The starting design is a 63-residue helical minibinder that lays its third helix across the strands and neighboring loops of an adhesin from Conchiformibius.

Target sequence: MMKALKIFSAVALSAGLIASASAATSPINANKITKRANVSYTCQGGKHLTVSYGFNAAGVPVTATARVNGQNRVMRYDLNHSDNVSSFFKDARGYRLGASNIDSRNYRKASVMVTEPNNRIAFKSCMPR

Starting binder sequence: MRFTREEFFEFLKKFKGRKGVTRDDIADAFREEYDPDDDDFFRFLFYFHQYFDNDDDLLELLR

Co-folded model of the target and the binder:
């Protein structure tokens, strides 16, 4: 219930001592970007795409950002659907990027595909250049 | 459901030996059999285009 969630926010008052500098081990925030990198691609049909990737401290992707239909689409890493061979990203509007497995060390080697909502392909067979 | 790369290749085996099968035919069959949500259909599209940049690779698999 949303009321209970707001009460949980108030629990932060009782946890103030826990948040003291010595007791607050800062957990690794999987959503915190510590490295960014841009990759340019040549795609099918002579199209060009540039993707900006954000990675966390463990080298795991957090975001992939690309201009599609005139706007920057910030697509978040989809942990539930990614695996050791494929990295998938999506935004709230249904834009998606798929790539071979990406981390902070190999991102220049992955090929990519980008789709619009309803899975219309916007960029296909994108090879890094 | 979590459509996997292994399930993609297993699904393709049903088209082995068939003539005149198009990418659209395979996509239609995937939709009919799996009734996928947008995430699973995206995974299908990704595997389909990642492993088969052109029809020659697909035709070889389906031989």

All structures and binding effects here are model predictions, and experiments might show something different.

In the middle of helix 3, the binder's F42 and F46 rest on a patch around the target's F88, G98 and M113. Toward one end, binder D39 pairs with target K90 and R96, and binder R43 with target D83. Toward the other, binder H49 lies against target M113, I121 and K124. Each mutant is made from the best design so far, the incumbent, and compared with it.

The first mutant, D39S in helix 3, is expected to be a weaker binder. The aspartate lies against target H81 and forms salt bridges with K90 and R96, despite the nearby negative charge of D78. With serine, the model cannot place the binder reliably. A short, neutral side chain probably cannot keep hold of the basic residues. The starting design stays.

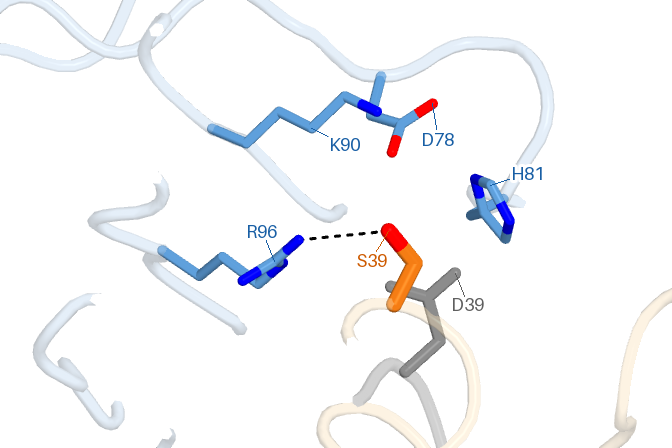
Binder mutation D39S, with the old side chain in gray, the new one in orange, and target D78, H81, K90 and R96 in blue. In every panel, a dashed line is a polar contact in that particular model; the discussion ignores those that don't recur across predictions.

Combining D38Q and Q50Y, both in helix 3, leaves predicted affinity about the same. Position 38 keeps its backbone hydrogen bond to target N119, and the glutamine adds one to the backbone of target P117. Position 50 trades a hydrogen bond to target S111 for packing against S100. The effects may be small or may cancel, and neither mutation is kept.

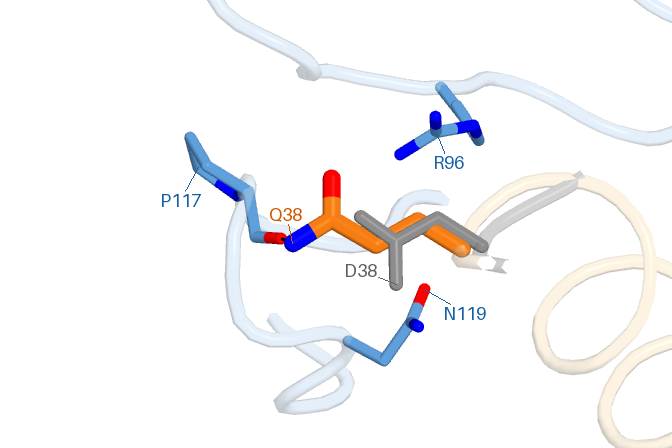
D38Q beside target R96, P117 and N119.

With D39Q and Q50N, computed binding is essentially unchanged, and so is the incumbent. Glutamine 39 gives up the salt bridges but still touches target H81 and hydrogen-bonds to R96. Asparagine 50 preserves the bond to target S111, while binder R43 stops packing against H81. Set beside the serine result, this suggests that position 39 can do without a charge if it still reaches R96.

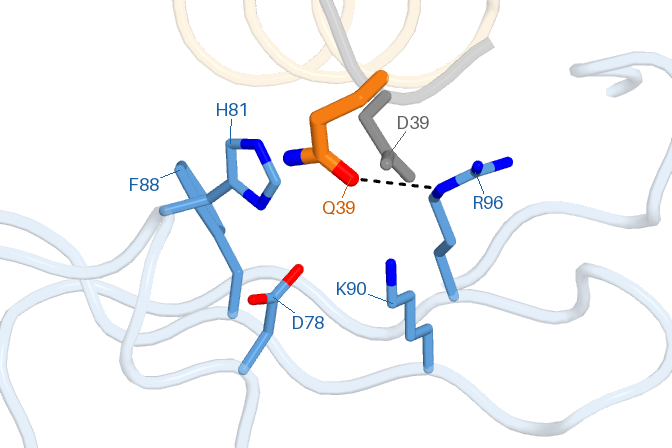
D39Q among target D78, H81, F88, K90 and R96.

F42S with F46W makes predicted affinity fall steeply. The phenylalanines share target F88, G98 and M113, with F42 also covering R96, L97 and T115, and F46 reaching A99. The mutant has no dependable bound position and is dropped. Serine removes a ring and tryptophan may crowd its site, but either could be responsible.

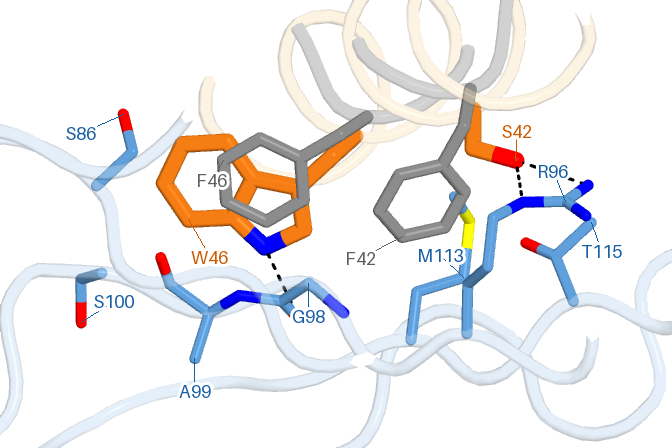
F42S and F46W with target residues including R96, G98, A99 and M113.

H49D, farther along helix 3, is computed to be favorable. The histidine only packs against target M113, I121 and K124. Aspartate stays against M113, forms a salt bridge with K124, and hydrogen-bonds to both the side chain and backbone of target S125. Binder L45 also gains contact with M113, although binder R23 now sits near the like charge of K124. A carboxylate seems to suit this loop, which offers a positive charge and hydrogen-bond donors. This mutant becomes the incumbent.

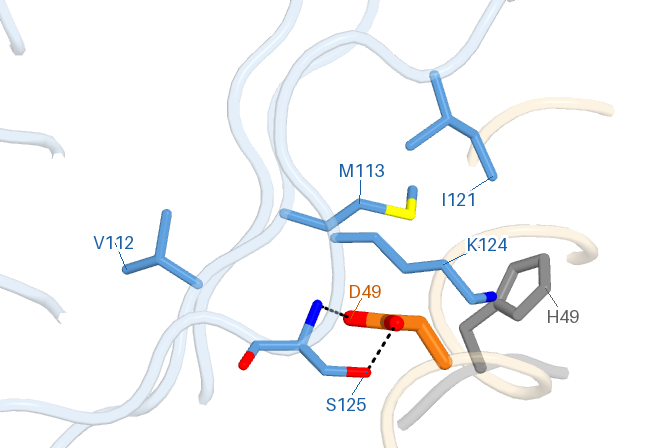
H49D beside target M113, I121, K124 and S125.

On that background, F46Q is far less likely to bind, by the model, and is discarded. The ring covers target F88, G98, A99 and M113, whereas glutamine yields no convincing complex. Because glycine has no side chain, G98 leaves room for a flat ring to lie on the strand, and a flexible, polar amide is probably a poor substitute.

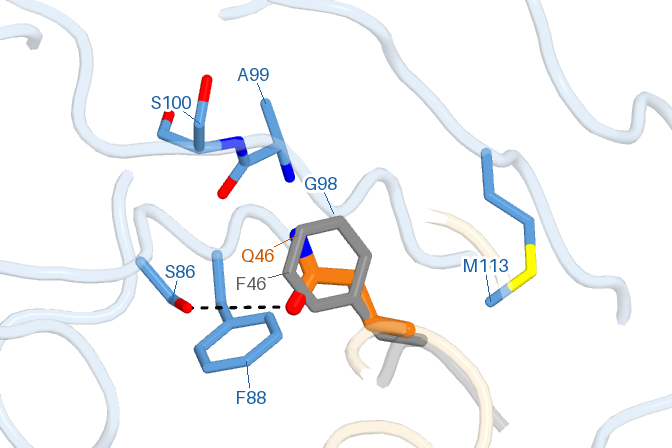
F46Q facing target F88, G98, A99 and M113.

When F42Y is paired with F46L, computed binding goes down sharply. Both look conservative, since one adds a hydroxyl and the other keeps a hydrophobic side chain. Yet the packing around target G98 and M113 gives way to an uncertain placement. The patch may demand a particular shape, though the pair does not separate the two effects. The incumbent stands.

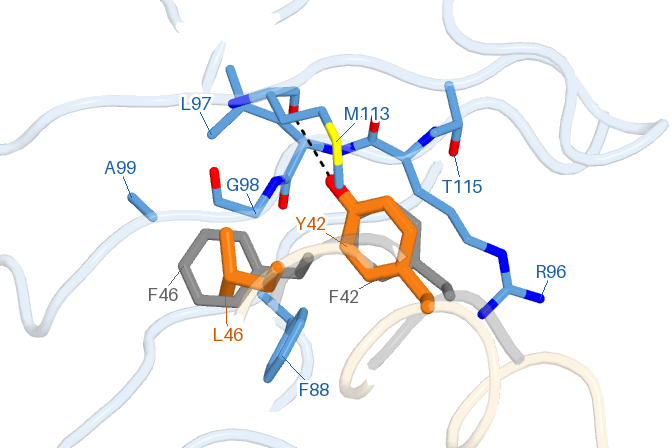
F42Y and F46L over target F88, R96, G98, M113 and T115.

D38Q on its own is computed to be neutral and is not carried forward. The backbone bond to target N119 persists, and the glutamine now hydrogen-bonds to target N118. A backbone contact is available to either residue, and an extra polar bond may gain little over bonding to water.

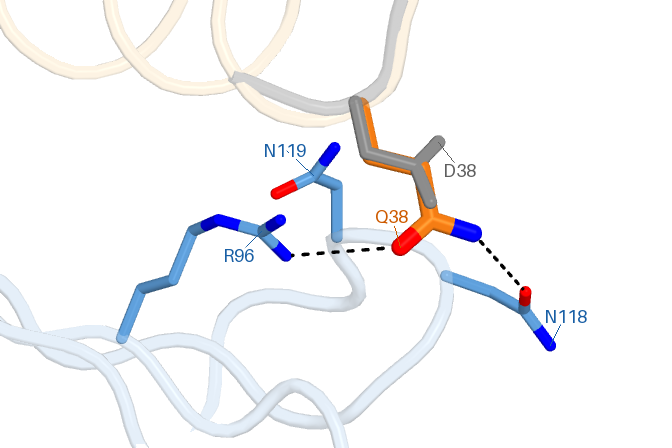
D38Q near target R96, N118 and N119.

The mutant carrying F42Y and D53N is expected to be a much weaker binder. In the incumbent, F42 sits on the central patch and D53, also in helix 3, makes a backbone hydrogen bond to target Q44. The model finds no trustworthy arrangement for the mutant, which is set aside. Both mutants containing F42Y fare badly, casting suspicion on the added hydroxyl without isolating it.

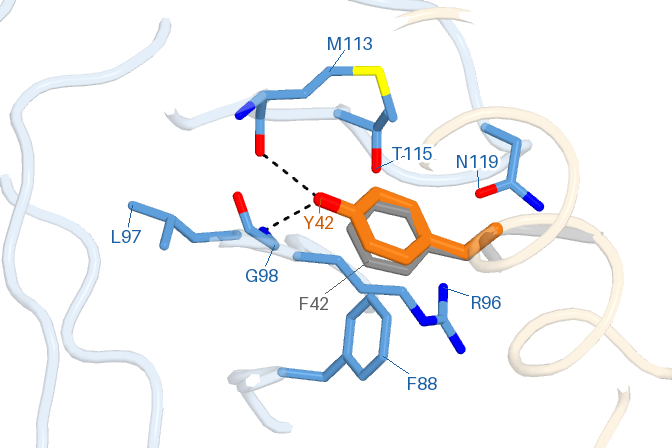
F42Y with target F88, R96, L97, G98, M113 and T115.

F46N is computed to be strongly unfavorable. The ring's contacts with target F88, G98, A99 and M113 are replaced by no well-defined interface. As with glutamine, the likely problem is a polar amide where the target presents a nonpolar surface. F46 stays.

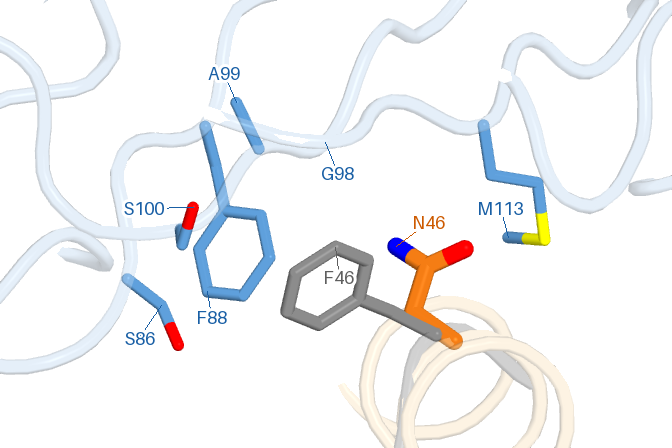
F46N, overlaid on the earlier design's pose, near target F88, G98, A99 and M113.

In helix 2, R23K leaves computed binding about level. Lysine sits near target K124 just as arginine does, so any repulsion between the positive charges presumably remains. The incumbent keeps its arginine.

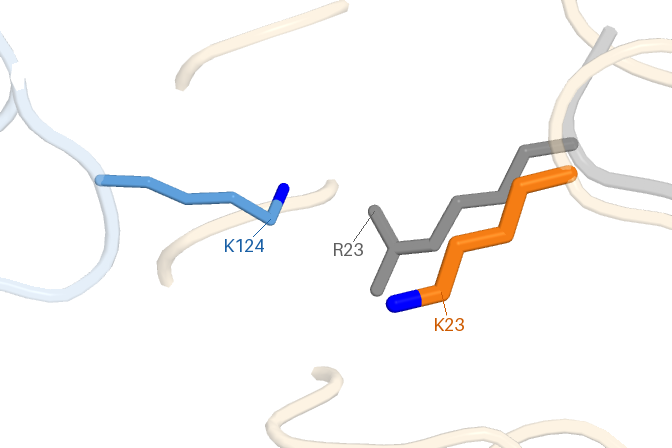
R23K next to target K124.

R2I, in the loop at the binder's N terminus, makes no clear difference to predicted affinity. Arginine hydrogen-bonds to the backbone of target S82, while isoleucine only grazes target N80 and H81. That peripheral bond appears to contribute little, and the mutation is not adopted.

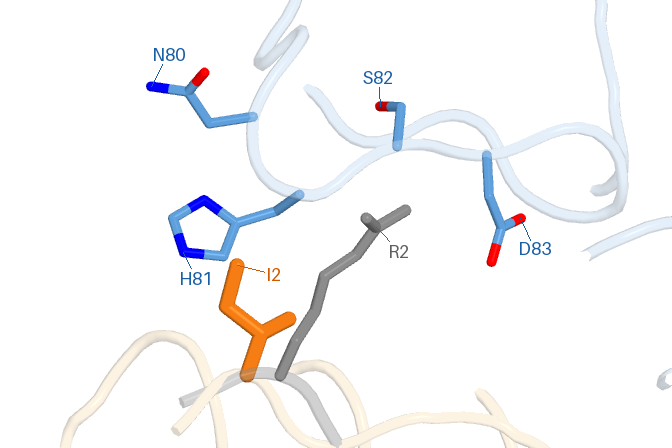
R2I alongside target N80, H81, S82 and D83.

With F42E, predicted affinity falls a long way. Phenylalanine spans the target's strands, touching F88, L97, G98 and M113 among others, but the glutamate mutant does not settle into a reliable pose. Although target R96 is nearby, any attraction probably cannot repay the loss of the ring and the cost of burying a charge. F42 is retained.

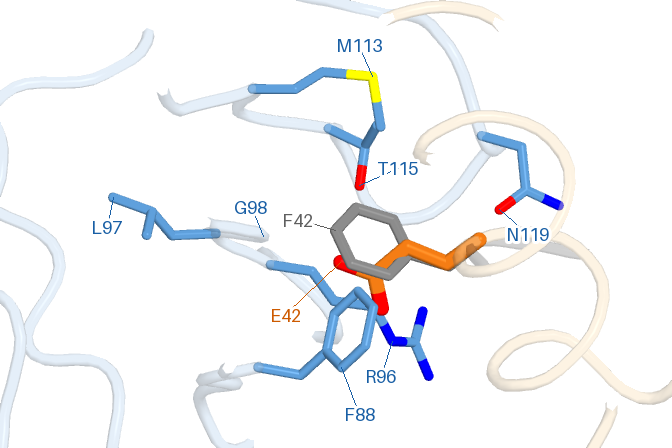
F42E amid target F88, R96, L97, G98, M113 and T115.

Together, D39T and F46Y make the design much less likely to bind, by the model. Threonine removes the charge that pairs with target K90 and R96, and tyrosine adds a hydroxyl to the ring lying on target G98 and A99. The resulting complex is too uncertain to interpret. Both positions have already been sensitive to single mutations, so either could contribute, and both stay as they were.

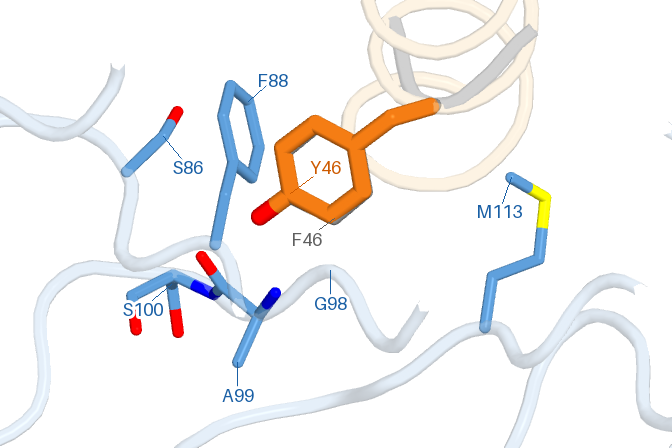
F46Y with target S86, F88, G98, A99, S100 and M113.

D53G makes computed binding go up by a large margin, and this mutant becomes the incumbent. The backbone hydrogen bond to target Q44 disappears, leaving glycine in only faint contact with target Q44 and S125. Binder D49 also loses its salt bridge to target K124. These contacts do not explain the gain. Removing a charge or some bulk might let the helix settle better, but that is conjecture.

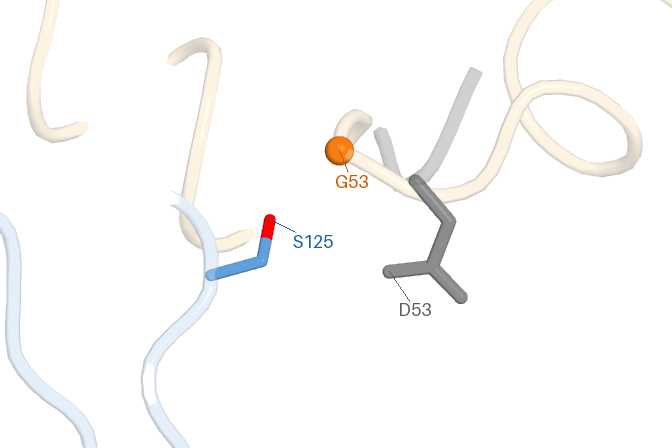
D53G near target S125.

The helix 2 pair R23L and R31K is computed to be unfavorable and is not kept. Leucine removes the like charge near target K124 but makes no lasting contact, and position 31 has none before or after. Binder R2 also loses a hydrogen bond to the backbone of target N80. The cause is unclear, but removing an apparent repulsion does not guarantee a predicted gain.

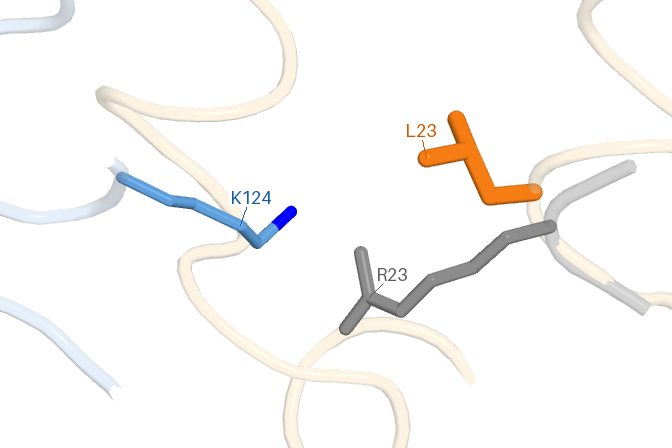
R23L with target K124.

When E7K in helix 1 joins R43M in helix 3, predicted affinity rises. Arginine 43 forms a salt bridge with target D83, hydrogen-bonds to the backbone of H81 and lies on F88. Methionine gives up the polar bonds and packs against H81 and F88, whose rings may suit its flexible, nonpolar chain. Position 7 makes no persistent contact in either form, though its charge reversal could act at a distance, so neither mutation can take sole credit. Binder R2 again loses its bond to target N80. Both mutations enter the incumbent.

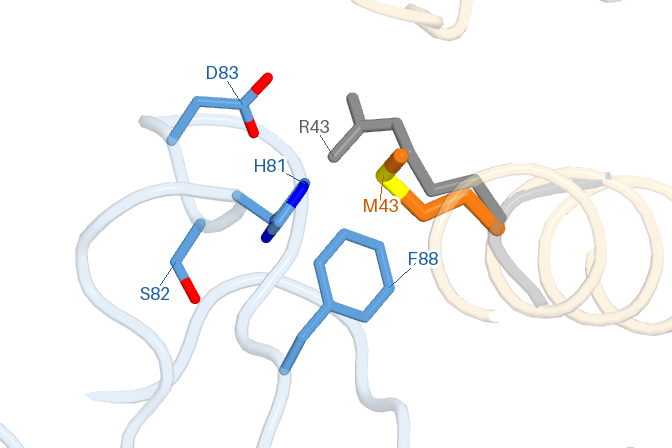
R43M beside target H81, S82, D83 and F88.

A mutant with F41M and Y47F, both in helix 3, is expected to be a weaker binder. Methionine 41 touches target N119 as phenylalanine does. Tyrosine 47 brushes target D83, S86 and F88, whereas phenylalanine brushes only S86. Elsewhere, binder R2 regains its bond to target N80 and binder F46 adds contact with S86, so the contacts give no clear reason for the decline. The incumbent is unchanged.

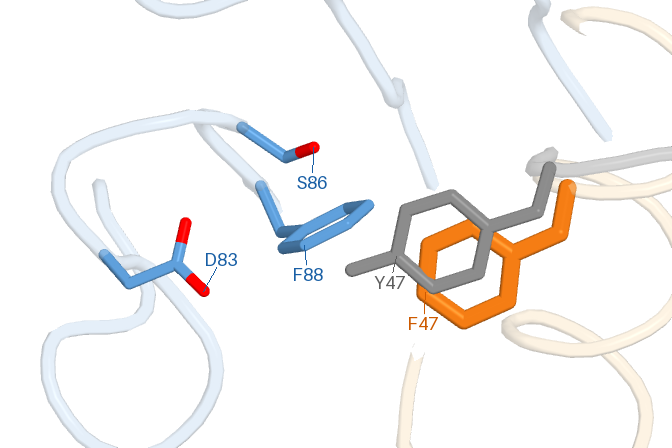
Y47F near target D83, S86 and F88.

The best design overall carries E7K, R43M, H49D and D53G. It is expected to be a much stronger binder than the start, and its interface is modelled with confidence.

Final binder sequence: MRFTREKFFEFLKKFKGRKGVTRDDIADAFREEYDPDDDDFFMFLFYFDQYFGNDDDLLELLR

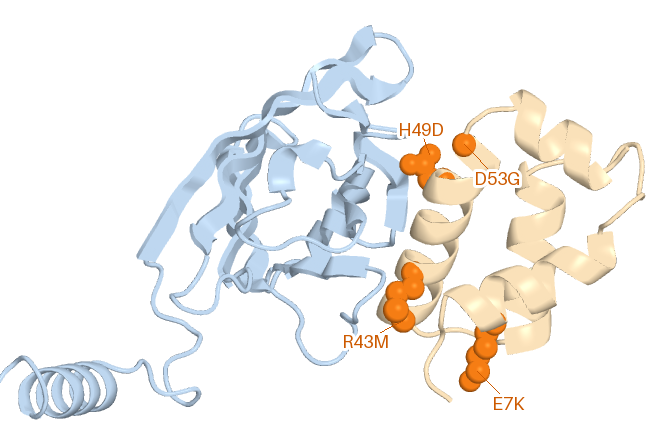
The final complex, with the target in pale blue, the binder in pale orange, and side chains that differ from the start as orange spheres.

Against this target, the predictions favor a helix that presents phenylalanines at positions 42 and 46 to the patch around target F88, G98 and M113, supported by binder F41 and L45 near target N119. At position 39 they favor a polar side chain that reaches target R96, and at 49 an aspartate that hydrogen-bonds to target S125. They strongly prefer glycine to aspartate at 53, and they favor methionine at 43 against target H81 and F88, at least alongside lysine at 7. The substitutions tried at binder positions 2, 38 and 50 make little predicted difference. The changes to avoid are polar or charged replacements for either central phenylalanine and shortening position 39 to serine. Even conservative swaps at 42 and 46 deserve caution, since every combination containing one is computed to be strongly unfavorable.